# Mutating a nanobody against a bacterial nucleotide binding methyltransferase

Target methyltransferase: MHHFLKANGTFIFSIEHPVFTAEGSQDFIYDEDGNIISFPVDHYFDSGKRTVHFLGQDMTKYHRTITQYFESLRQNGFRVDQLKEPTPGEEMQDIPGMRDEFRRPMMLIFSATNIK

Starting nanobody, numbered sequentially: QVQLQESGGGLVQAGGSLRLSCAASGNISTTAPYGWYRQAPGKEREFVASITYFDYTNYADSVKGRFTISRDNAKNTVYLQMNSLKPEDTAVYYCAVERRVLGGPVTPKIYWGQGTQVTVSS

All structures and effects described here are computed, not measured.

## Step 1

Problem: Binder Tyr34 (CDR1) grazes target Leu55. Binder Arg100 (CDR3) forms a salt bridge with target Glu23, touches Ile29 and pairs backbones with Tyr30. What happens to binding in the Y34R/R100L variant?

Solution: It likely stays put, so the parent sequence stands. Leu100 keeps only the backbone pairing, suggesting that the salt bridge is dispensable.

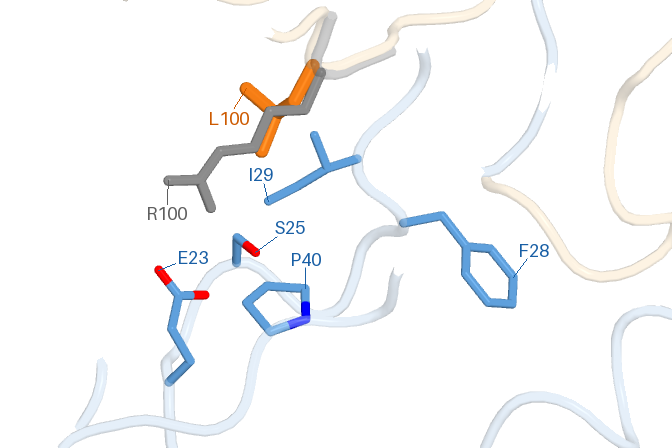
R100L near target Glu23 and Ile29, with the old side chain gray, the new orange and the target blue. Here and below, any dashes link polar atoms that lie close in one sampled model; the discussion ignores those that don't recur across predictions.

## Step 2

Problem: Binder Tyr53 (CDR2) touches target Phe20 and Lys61 and hydrogen-bonds to Gln26. What does Y53R do to the strength of the complex?

Solution: Nothing notable is predicted, and it is dropped. Arginine keeps Phe20 and the Gln26 bond while reaching target Met106, apparently an even trade.

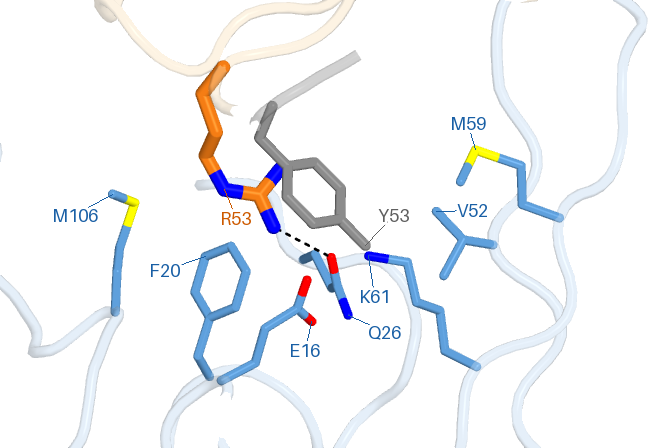
Y53R near target Phe20, Gln26 and Met106.

## Step 3

Problem: Binder Arg99 (CDR3) lies against target Tyr30 and hydrogen-bonds to Gly34's backbone. Characterise the effect of R99Y on binding.

Solution: Neutral, as modelled, and not kept. Tyrosine loses Gly34 but still meets Tyr30, which may suffice.

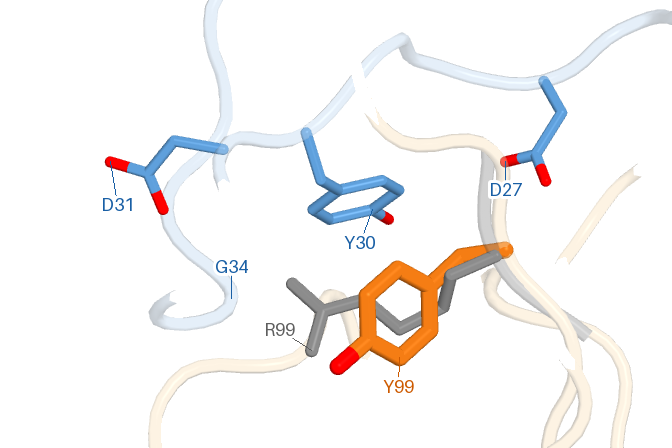
R99Y near target Tyr30 and Gly34.

## Step 4

Problem: Y53W enlarges the binder ring touching target Phe20, Gln26 and Lys61. Evaluate its effect on affinity.

Solution: No discernible effect is predicted, so Tyr53 stays. Tryptophan rests on target Phe20 and Met106, perhaps offsetting the lost Gln26 bond with nonpolar contact.

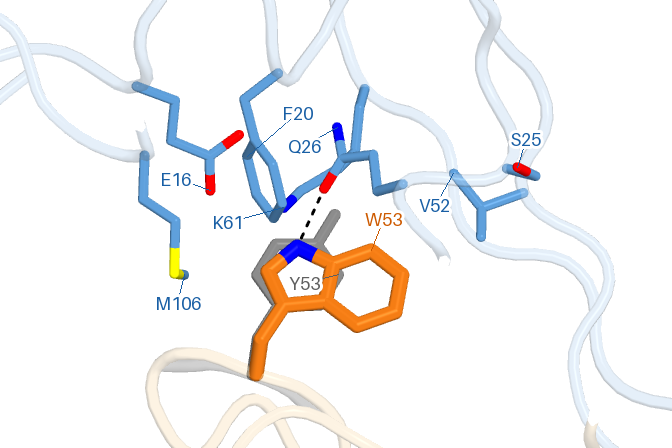
Y53W near target Phe20, Gln26 and Met106.

## Step 5

Problem: Binder Arg100 engages target Glu23, Ile29 and Tyr30. What happens to binding in the R100I variant?

Solution: It likely drops sharply, and Arg100 stays. No reliable pose emerges to explain why. Since leucine is tolerated, isoleucine's branching next to the backbone may hinder pairing with Tyr30.

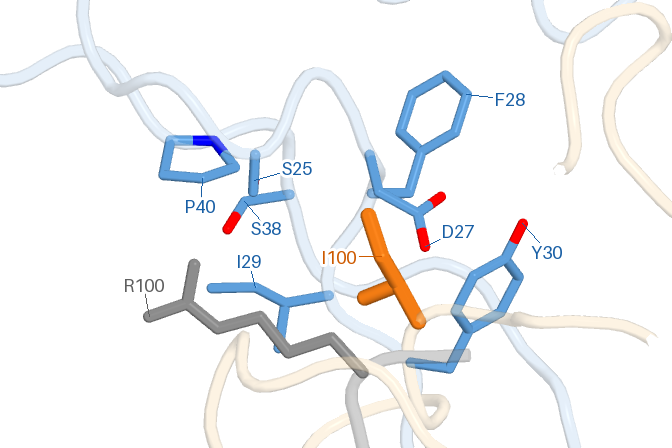
R100I laid onto the parent's pose, near target Ile29 and Tyr30.

## Step 6

Problem: Binder Arg99 contacts target Tyr30 and Gly34. What does R99F do to the strength of the complex?

Solution: Nothing notable is expected, and it is set aside. Phenylalanine touches both without the hydrogen bond, suggesting that charge is unnecessary here.

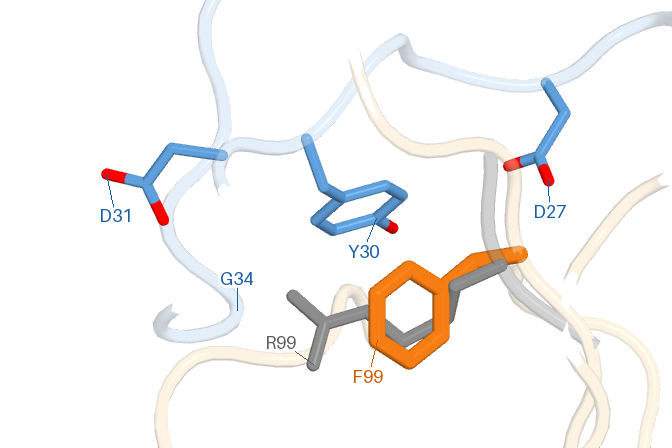
R99F near target Tyr30 and Gly34.

## Step 7

Problem: Binder Leu102 (CDR3) pairs backbones with target Tyr30 and touches Ile37. Characterise the effect of L102R on binding.

Solution: Favourable: predicted binding improves greatly, and L102R enters the parent sequence. Arginine keeps the same contacts, so the gain may be indirect: binder Arg100 now bonds to target Asp27's backbone, while binder Val106 takes its place against target Ile29.

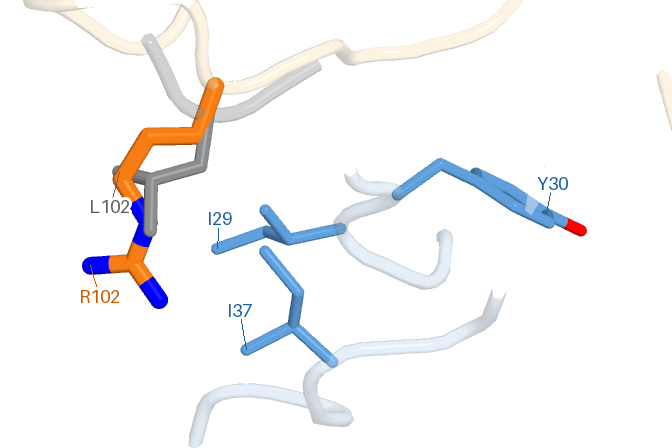
L102R near target Ile29, Tyr30 and Ile37.

## Step 8

Problem: Binder Thr52 (CDR2) touches target Phe54, while binder Arg100 engages target Glu23, Ser25, Asp27 and Tyr30. Evaluate the effect of T52F/R100L on affinity.

Solution: Predicted affinity increases, and both mutations are kept. Phe52 nestles among target Val52, Phe54, Gln57 and Met59. Leu100 touches Asp27 and preserves the Tyr30 pairing. Filling a largely hydrophobic patch with a ring plausibly helps, but neither mutation is tested alone.

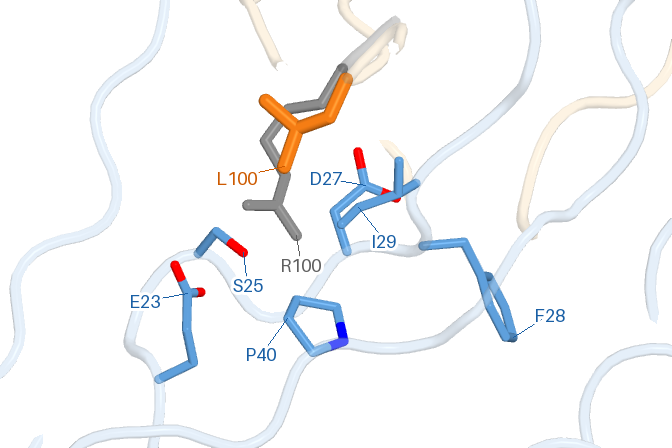
R100L near target Glu23, Ser25 and Asp27.

## Step 9

Problem: Binder Arg99 now touches only target Tyr30. What happens to binding in the R99Q variant?

Solution: It likely stays put, and Arg99 remains. Glutamine also reaches Tyr30, which seems to accept varied partners.

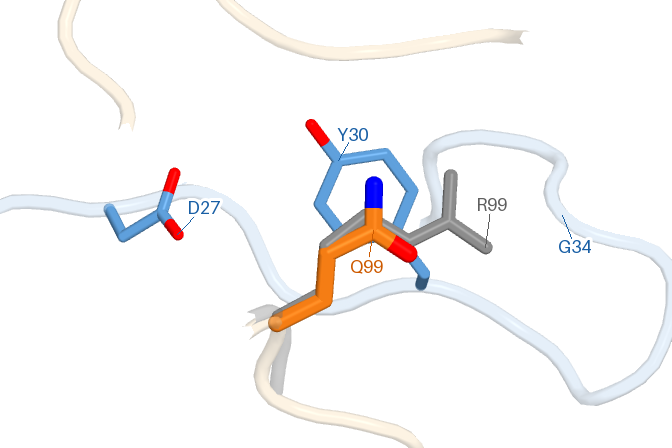
R99Q near target Asp27, Tyr30 and Gly34.

## Step 10

Problem: Binder Pro33 (CDR1) rests on target Phe54, and binder Leu100 meets target Asp27 and Tyr30. What does P33A/L100Q do to the strength of the complex?

Solution: It is predicted to weaken it greatly, so both are discarded. Ala33 still touches Phe54, while Gln100 keeps the Tyr30 pairing and trades Asp27 for a bond to target Ser25. These contacts hardly explain the loss. Proline's rigidity may matter, but either mutation could be responsible.

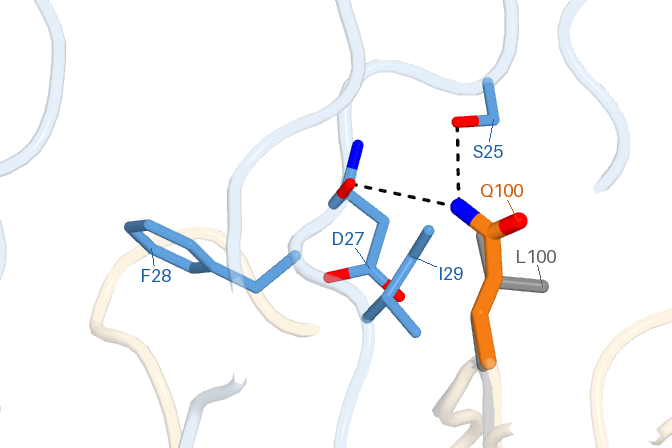
L100Q near target Ser25 and Asp27.

## Step 11

Problem: Binder Asn58 (CDR2) hydrogen-bonds to the backbone of target Asp58. Characterise the effect of N58E on binding.

Solution: Unfavourable: modelled binding suffers, so Asn58 stays. Glutamate finds no lasting contact, perhaps because it cannot donate a hydrogen bond as asparagine can.

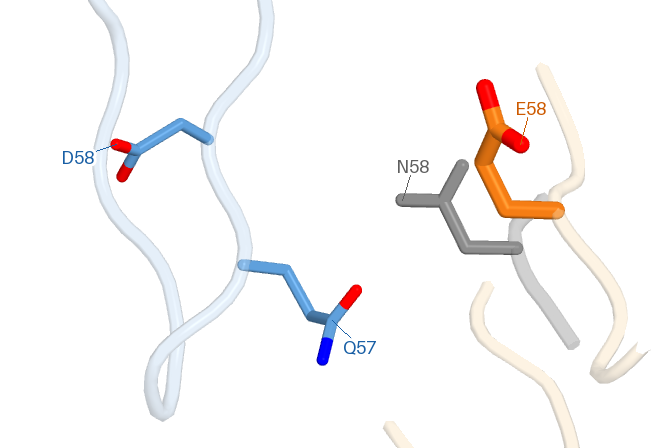
N58E near target Gln57 and Asp58.

## Step 12

Problem: Binder Ser29 (CDR1) contacts target Phe28 and Tyr30, and binder Tyr56 (CDR2) touches target Met59 and Lys61. Evaluate the effect of S29G/Y56N on affinity.

Solution: No discernible effect is computed, and neither is kept. Gly29 only brushes target Pro96 and Gly97, and Asn56 has no stable partner. New contacts, such as binder Thr30 with target Ile95, may compensate.

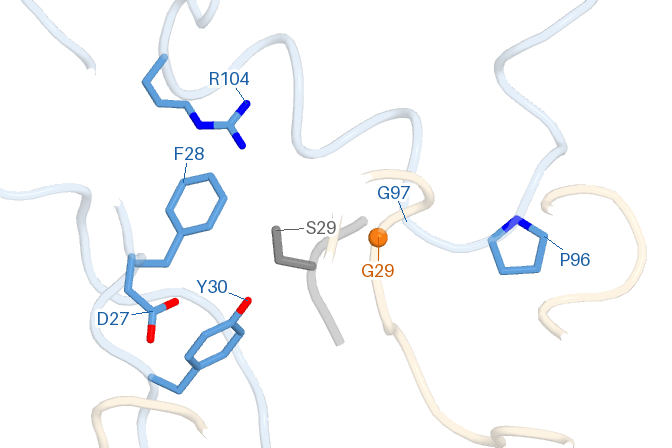
S29G near target Phe28, Pro96 and Gly97.

## Step 13

Problem: Binder Val97 (CDR3) scarcely reaches target Phe54. What happens to binding in the V97P variant?

Solution: It likely falls steeply, so Val97 stays. Proline makes no lasting contact, the pose shifts, and binder Asn27 and Ser29 lose their hold on target Gly34, Phe28 and Tyr30. Proline probably distorts the base of CDR3.

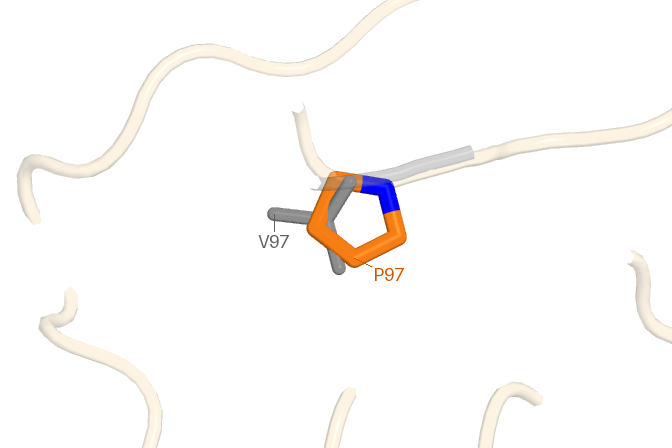
V97P, with the parent binder laid onto the new pose.

## Step 14

Problem: N58I replaces the binder amide bonded to target Asp58's backbone. What does it do to the strength of the complex?

Solution: It is expected to weaken it and is dropped. Isoleucine touches target Gln57 but, like glutamate, forfeits the hydrogen bond, a plausible shared cause.

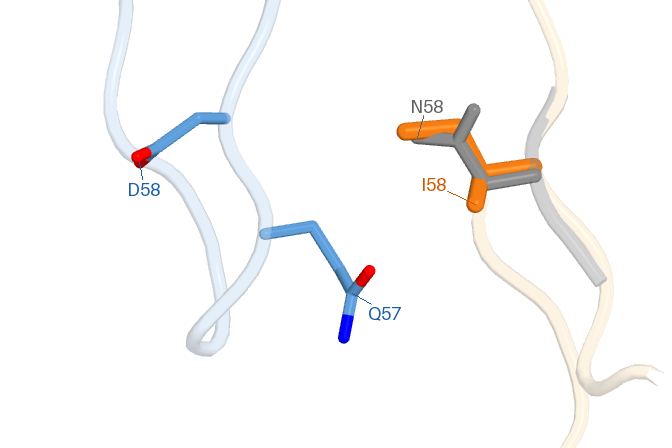
N58I near target Gln57 and Asp58.

## Step 15

Problem: Binder Gly35 (CDR1) skims target Phe54, while binder Tyr53 contacts target Glu16, Phe20, Gln26, Met59 and Lys61. Characterise the effect of G35R/Y53W on binding.

Solution: Strongly unfavourable by prediction, so neither is kept. Arg35 presses against Phe54 and bonds to its backbone. Trp53 loses Met59, Lys61 and the Gln26 hydrogen bond. Y53W alone is neutral in step 4, so crowding by arginine is the likelier cause, although the parent sequence has changed.

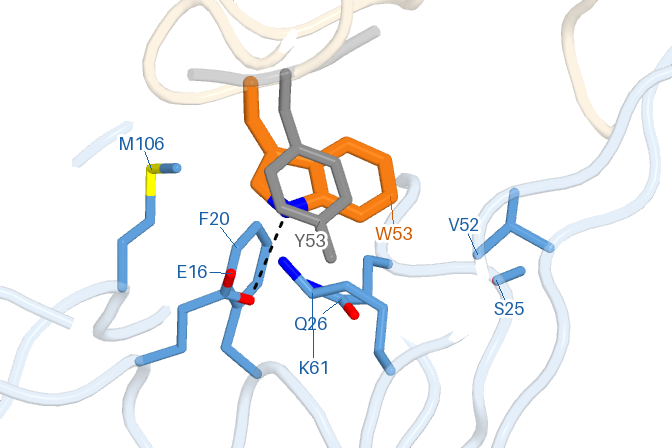
Y53W near target Glu16, Phe20 and Gln26.

## Step 16

Problem: Binder Ser29 touches target Phe28, and its backbone bonds to target Tyr30. Evaluate the effect of S29I on affinity.

Solution: Predicted affinity increases, and S29I is kept. Isoleucine loses the Tyr30 bond but spans target Phe28 and Asp100, while binder Thr31 gains hydrogen bonds to target Glu101. The larger nonpolar side chain may seat CDR1 better against this helix.

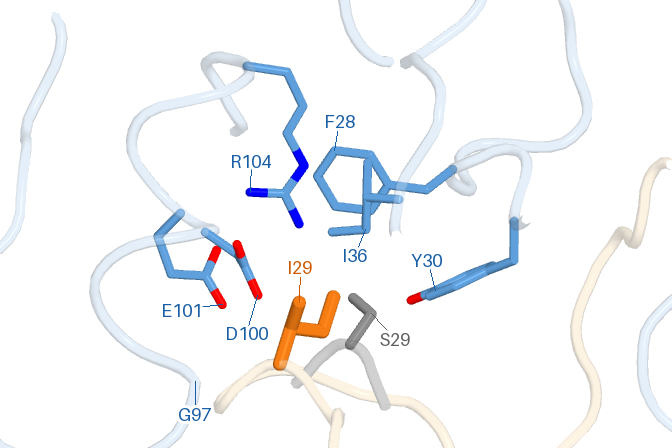
S29I near target Phe28, Asp100 and Glu101.

## What this target wants

The best design carries S29I, T52F, R100L and L102R and is predicted to bind far better than the start: QVQLQESGGGLVQAGGSLRLSCAASGNIITTAPYGWYRQAPGKEREFVASIFYFDYTNYADSVKGRFTISRDNAKNTVYLQMNSLKPEDTAVYYCAVERLVRGGPVTPKIYWGQGTQVTVSS

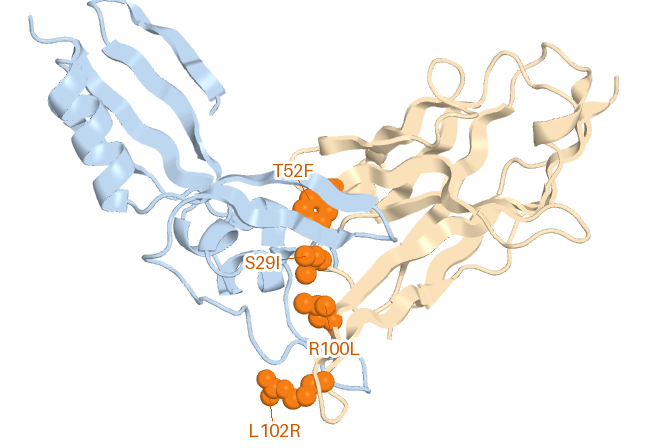
The final complex, with the target pale blue, the binder pale orange and mutated side chains as orange spheres.

In CDR1, the predictions favour nonpolar Ile29 against target Phe28, with binder Thr30 and Thr31 hydrogen-bonding to target Glu101. In CDR2, they favour Asn58's amide and, together with Leu100 in CDR3, aromatic Phe52 in the patch around target Phe54. In CDR3, they favour Arg102, with binder positions 100 and 102 pairing backbones with target Tyr30.

Binder position 53 accepts large side chains that reach target Phe20, and position 99 accepts aromatic or long polar ones. The predictions argue against isoleucine at 100, proline at 97, glutamate or isoleucine at 58, and the pairs P33A/L100Q and G35R/Y53W.